Q: The target is a DUF1090 domain-containing protein from Halomonas, with this sequence: MKRPGYLLPLCFCAAYASGALADDTNPLCSAREEEVLHELQSAEKYGNEHRIEGLQRALSNIRAHCTDESLIADAEEAVEESREEVRDRRQDLDEALREGDPDDIAEQREELQEAEDELHSDIQQLRALQGPR

The starting antibody Fv, numbered sequentially along each chain, is: VH: DVQLQESGPSLVKPSQTLSLTCSVTGDSITSSYWSWIRKFPGNRLEYMGFVSKSGRTYYNPSLKSRISITRDTSKNQYYLDLNSVTTEDTATYYCANDNLDYWGQGTLVTVSA VL: DIVLTQSPATLSVTPGNSVSLSCRASQSVAFLLHWYQQKSHESPRLLIKYVNIRASGIPSRFSGSGSGTDFTLSINSVETEDFGMYFCQQDIKNPFTFGGGTKLEIK

Modelled complex:
Amino acid sequence: MKRPGYLLPLCFCAAYASGALADDTNPLCSAREEEVLHELQSAEKYGNEHRIEGLQRALSNIRAHCTDESLIADAEEAVEESREEVRDRRQDLDEALREGDPDDIAEQREELQEAEDELHSDIQQLRALQGPR
Amino acid sequence: DVQLQESGPSLVKPSQTLSLTCSVTGDSITSSYWSWIRKFPGNRLEYMGFVSKSGRTYYNPSLKSRISITRDTSKNQYYLDLNSVTTEDTATYYCANDNLDYWGQGTLVTVSA
Amino acid sequence: DIVLTQSPATLSVTPGNSVSLSCRASQSVAFLLHWYQQKSHESPRLLIKYVNIRASGIPSRFSGSGSGTDFTLSINSVETEDFGMYFCQQDIKNPFTFGGGTKLEIK
């Protein structure tokens, strides 16, 4: 980390400066910010310089730009992208099956499984943001 | 925002090729997957196939030897060709995007001698 | 092909009452099960994607549940604009398939 005072005043000031938070218009963003703050404190404790810099950028972006609608839209886009990946890997497996090379078939089955796992993870992320609400 | 519109003949004779055009506005044809679906009399829906962002195609195996889906990126259009039609191909034909959340209005194609 | 069996074929309901529509798959479709509405002389409209995620602009009286092979679309307090056809659809395995539909009509 670039400055040693970062650990103490940021953590304390962030919690205290939110004293006017009786009306939280972006509770999903607020939860994400708290998660990033917690991870930042851990990274600063252990001196992981690259992780600290990445988390600081993430925190700055959340504070500047995040809305609950943007989080949901990003999660929907991730689902669409991983769905397309599944379709591509499915076609690749179909082609490998027609050609009949056992090593290629095994590789394409593995790649399809990985794409399906990512799609299921992205769907679960979207469900968590939209909830039963 | 995205709009799709089917066009083509409403009457085709048996053994001929059914050819339909889908015109897309509000999005580039290369930015998404594009589908053809048909609805038979009696409310049965059949997914026919798609063309991908890269131009790869998928065809329902029940139609594989008869179906072709192509596109013209300069016109922002994609096409359905269905060869050797019979009266069983009489249906309302729809174009749609990948998520099937934007559909054309549908066009009824009757196959009759 | 994965067969989706919808029941009942026709469901008569008085507006204000709640209904449940069933979709049963011949093999697991995991979460890749979607619901569409089609009113007379209109194109299909996506209602619910991935079992229980409402599409944009869909009222909260529509909800979905289930997993694997048994799925339900629920309409809480049916309104007059809800009458029409309802279809489930799977996209886990090619070819994608639709159910035979449930007609929701006024009692």

A: All structures and effects described here are predictions, not measurements, and real binding may differ.

Q: Is binding predicted to survive VL Y50->D intact?

A: No, it is expected to weaken. Neither the aromatic ring nor the acid in CDR-L2 gives a reliable pose, so contacts cannot say why. The starting Fv remains the working design.

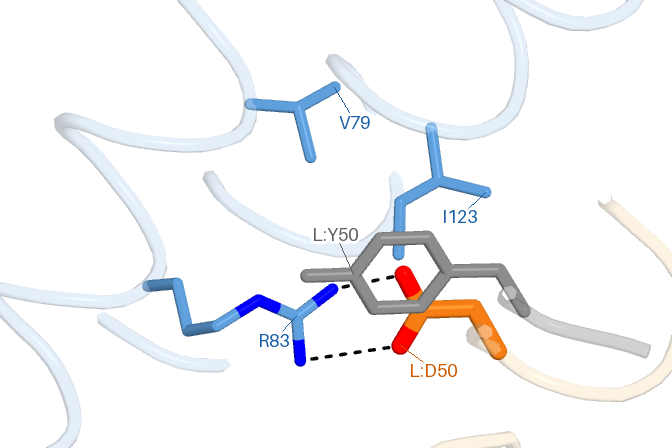
VL Y50->D near target V79, R83 and I123, with the old side chain gray, the new one orange and target residues blue. Here and below, any dashes link polar atoms that lie close in one sampled model; the text counts only contacts that most of the models share.

Q: Is VH Y33->V/T57->K tolerated without loss of predicted affinity?

A: No, modelled affinity falls. The placement stays uncertain, and neither the smaller CDR-H1 residue nor the added CDR-H2 charge can be singled out.

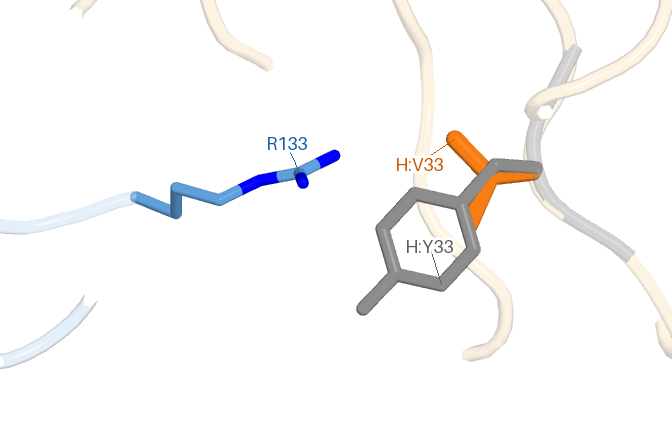
VH Y33->V with target R133, the old binder overlaid on the new pose.

Q: Is the VL D91->G mutant a weaker or stronger partner?

A: Weaker, by prediction. Glycine removes an acid from CDR-L3, but there is no dependable pose to interpret.

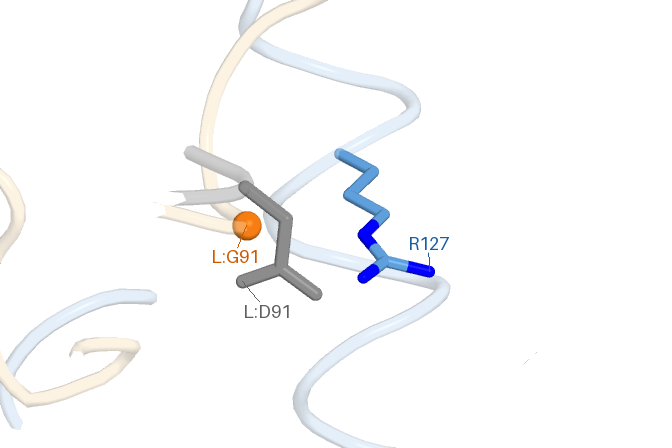
VL D91->G with target R127, the old binder overlaid on the new pose.

Q: Does modelled binding survive VL D91->K?

A: No, it weakens, again without a settled pose. Removing and reversing the charge both cost something, which suggests the acid is useful. D91 stays.

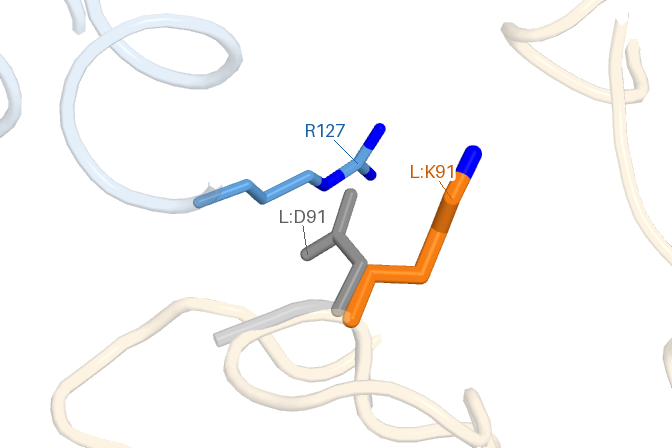
VL D91->K with target R127, the old binder overlaid on the new pose.

Q: Is VH R56->K/VL L32->N tolerated?

A: No, predicted affinity drops. One substitution keeps a positive charge in CDR-H2 and the other makes CDR-L1 more polar, but the uncertain structure implicates neither in particular.

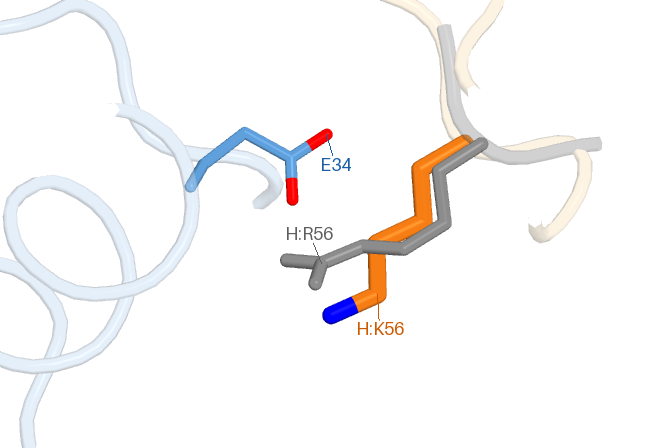
VH R56->K with target E34, the old binder overlaid on the new pose.

Q: Does VL N52->K make a weaker or stronger partner?

A: Much stronger, the predictions suggest. A credible pose emerges, with this CDR-L2 lysine lying against target R127. Both are positive, so any direct benefit presumably comes from packing. This becomes the working design.

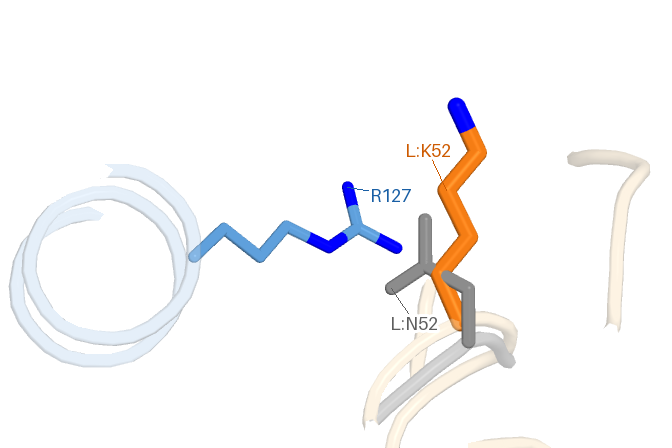
VL N52->K beside target R127.

Q: Does binding come through VL F31->T intact?

A: No, it is predicted to weaken sharply. The CDR-L1 phenylalanine rests on target H120, whereas threonine hydrogen-bonds to target Q56 in a different pose. A small polar residue may be unable to hold the original site.

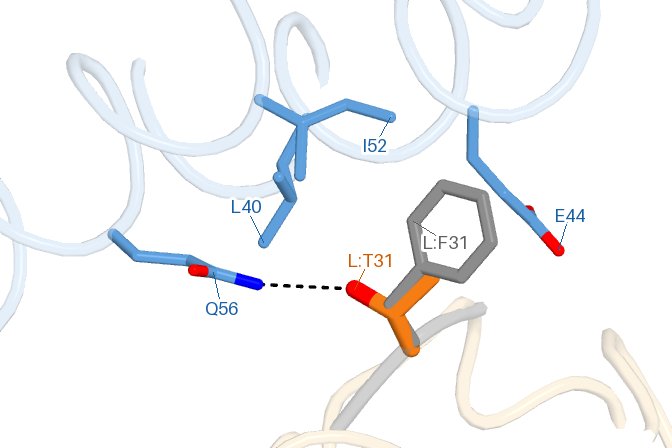
VL F31->T with target L40, E44, I52 and Q56, the old binder overlaid on the new pose.

Q: Is VH R56->L/VL K49->I tolerated?

A: No, much of the predicted affinity is lost. VH R56 packs against target Q91 and forms a salt bridge with target D92, despite the like-charged target R89 nearby. Framework VL K49 only grazes target E76. With both made hydrophobic, the pose becomes unreliable. The lost salt bridge is a plausible cause, though the substitutions are not separated.

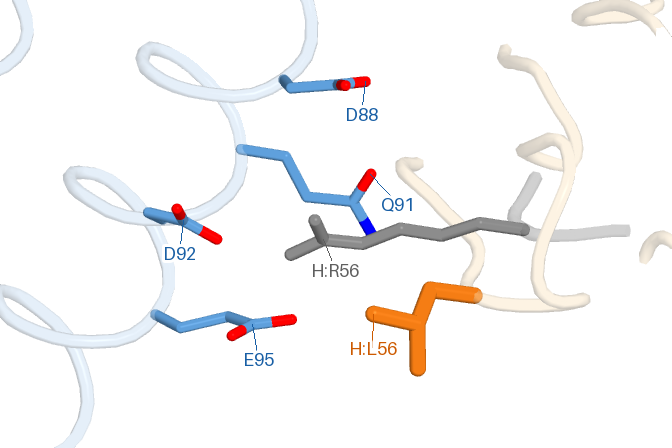
VH R56->L near target D88, Q91, D92 and E95.

Q: Is the VH N99->S/VL K52->D mutant weaker or stronger?

A: Stronger, as modelled. In CDR-H3, serine gives up the asparagine's hydrogen bonds to target E80 and R83, and just brushes R83. VL D52 still packs against target R127 and adds a salt bridge, while VL I53 gains contact with target Q130. Replacing like charges with opposite ones is an attractive explanation, but neither substitution can take sole credit. Both enter the working design.

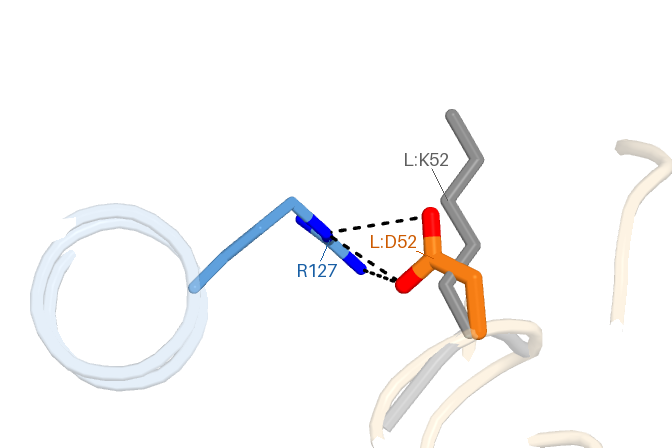
VL K52->D beside target R127.

Q: Does predicted binding survive VH K53->Y?

A: No, it weakens greatly. This CDR-H2 lysine forms a salt bridge with target E84, and the tyrosine mutant has no trustworthy pose. The charge pair probably helps anchor VH.

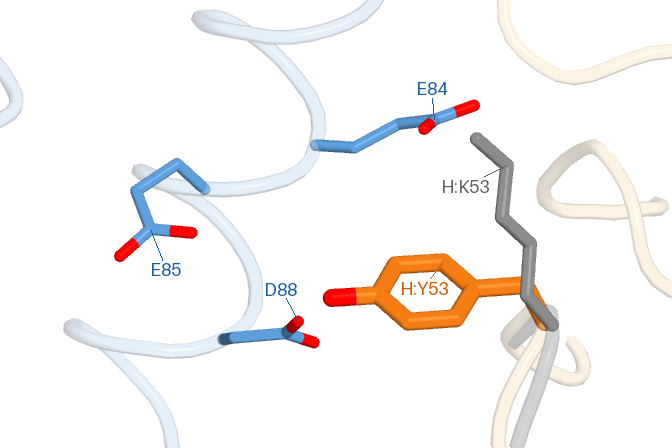
VH K53->Y near target E84, E85 and D88, the mutant overlaid on the earlier pose.

Q: Is VL F31->I tolerated?

A: Yes, and predicted affinity even improves. Isoleucine keeps the contact with target H120 and also reaches target I123. Elsewhere, VL N94 settles against target R90, and VL I53 leaves target Q130. Taken with threonine's result, this suggests the site wants a hydrophobic side chain, which need not be aromatic. I31 joins the working design.

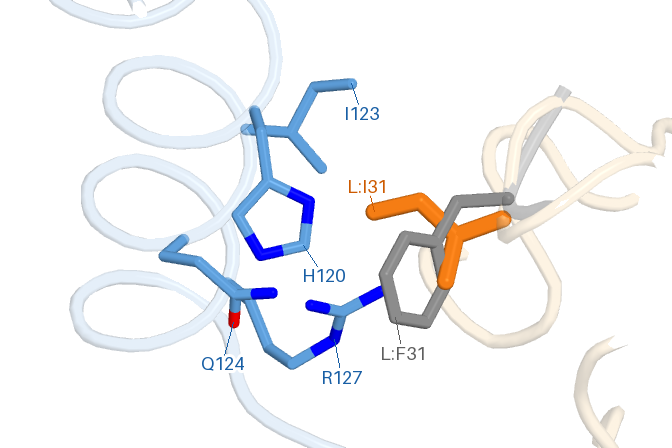
VL F31->I near target H120, I123, Q124 and R127.

Q: Is VH K53->Y/VL K93->S a weaker or stronger partner?

A: Far weaker, by prediction. Tyrosine trades the salt bridge with target E84 for packing and a hydrogen bond with target D88. At VL 93, either residue merely skims target R90. VH D98 gains a backbone hydrogen bond to target R83, and VL D91 switches its salt bridge from target R87 to R83. VL D52 and N94 lose packing. Tyrosine is the likelier cause, given its earlier effect alone.

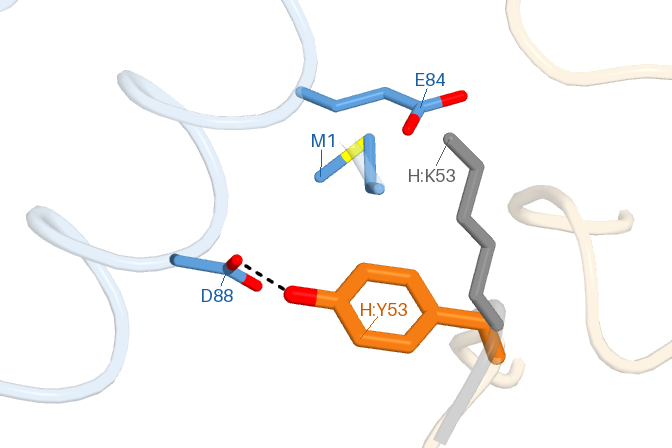
VH K53->Y with target M1, E84 and D88.

Q: Does binding survive VL I92->K intact?

A: No, it is expected to weaken greatly. This CDR-L3 position keeps its backbone hydrogen bond to target R90, and lysine adds a salt bridge to target E116, but VL N94 loses its packing on R90. A positive charge near that arginine may unsettle the loop, though the contacts hardly explain so large a drop.

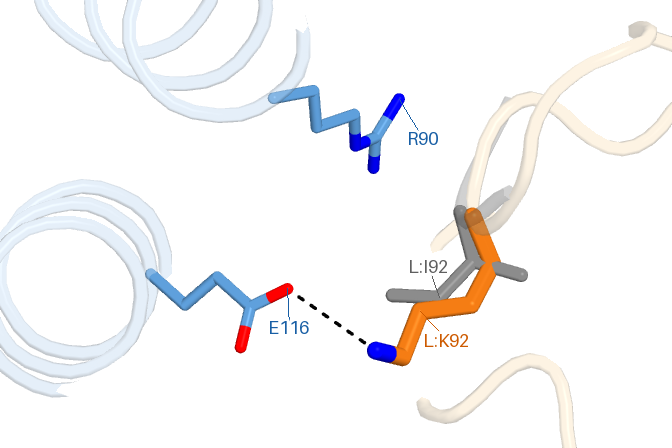
VL I92->K with target R90 and E116.

Q: Is VL F96->W tolerated?

A: No, modelled affinity falls steeply. Both rings lie against target R87, but VL D91 shifts its salt bridge from R87 to target R83, and VL N94 loses target R90. The bulkier ring probably disturbs the fit of CDR-L3.

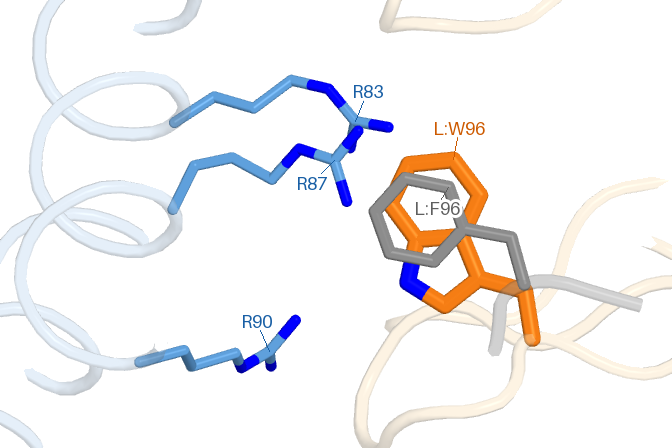
VL F96->W near target R83, R87 and R90.

Q: Is the VH F50->D mutant weaker or stronger?

A: Apparently neither, as predicted binding is about the same. The CDR-H2 ring packs against target R87 and Q91, whereas aspartate forms a salt bridge with R87. VH Y33, Y47 and R56 gain hydrogen bonds, while VH K53 loses packing on target E84 and VH T57 loses its backbone hydrogen bond to Q91. Gains and losses seem to cancel, and the working design keeps F50.

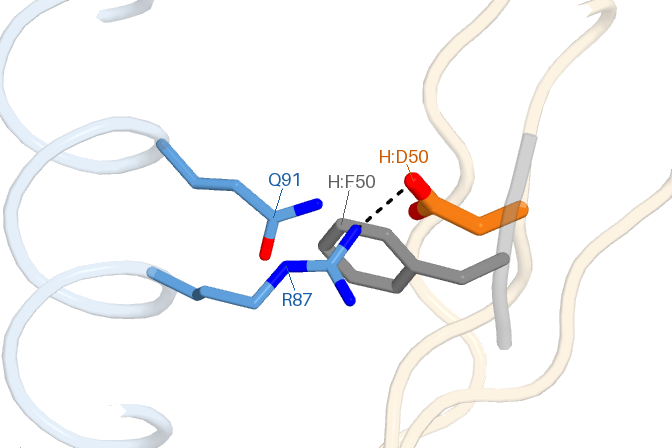
VH F50->D with target R87 and Q91.

Q: Does binding survive VH K53->Y/VL L32->N intact?

A: No, a large loss is predicted. Tyrosine touches target E84 and D88 and hydrogen-bonds to D88, but cannot make lysine's salt bridge. VL L32 packs against target L119, while asparagine finds no lasting partner. VL D91 also loses its bridge to target R87, and new VH contacts with target R83 and D88 evidently do not compensate. Either substitution could contribute.

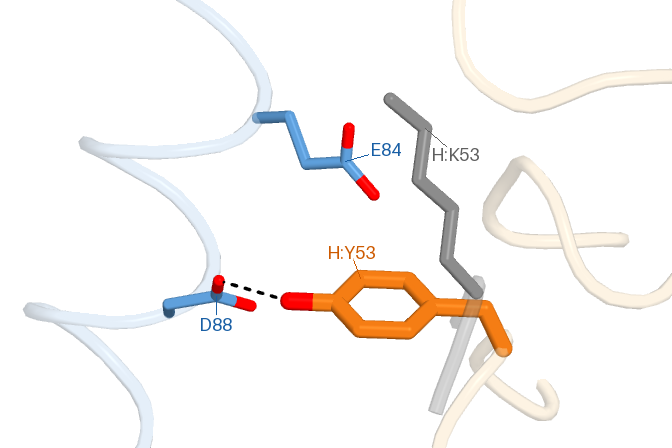
VH K53->Y with target E84 and D88.

Q: Which design is best overall?

A: The one carrying VH N99->S/VL F31->I/VL N52->D. It is predicted to bind far better than the starting Fv, with moderate confidence in its interface. Its sequence is: VH: DVQLQESGPSLVKPSQTLSLTCSVTGDSITSSYWSWIRKFPGNRLEYMGFVSKSGRTYYNPSLKSRISITRDTSKNQYYLDLNSVTTEDTATYYCANDSLDYWGQGTLVTVSA VL: DIVLTQSPATLSVTPGNSVSLSCRASQSVAILLHWYQQKSHESPRLLIKYVDIRASGIPSRFSGSGSGTDFTLSINSVETEDFGMYFCQQDIKNPFTFGGGTKLEIK

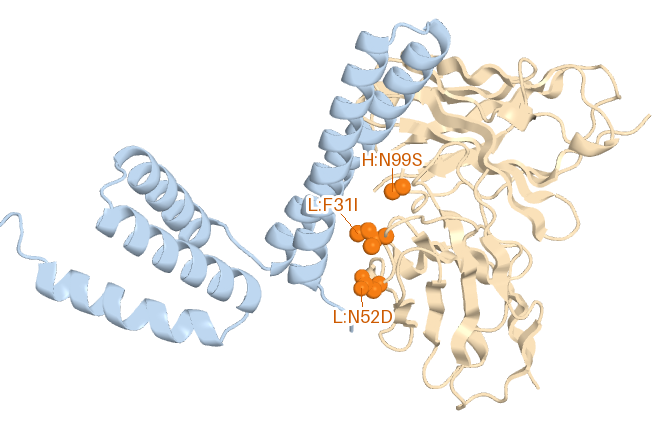
The whole final complex, with the target pale blue, the binder pale orange and side chains that differ from the start as orange spheres.

Q: What does this target want from a binder?

A: The predictions favor matching the charges along its helices. Target acids meet basic residues: E84 pairs with VH K53, D92 and E95 with VH R56, and E76 with VL K49. Target arginines meet acids: R83 and R87 pair with VH D98, R87 also with VL D91, and R127 with VL D52. Rings at VH Y33, VH F50 and VL F96 surround target R87, though aspartate serves about as well at VH 50.

They also favor nonpolar packing, with VL I31 on target H120 and I123, VL L32 on target L119, and VL Y50 on target V79 and I123. Several of these pairings rest on the modelled structure without a mutant that isolates them.

The predictions argue against losing the charge at VH 53 or VL 91, and against threonine at VL 31, aspartate at VL 50, lysine at VL 92 or tryptophan at VL 96. A new salt bridge or hydrogen bond does not ensure better predicted binding, particularly when existing contacts around target R87 and R90 are lost.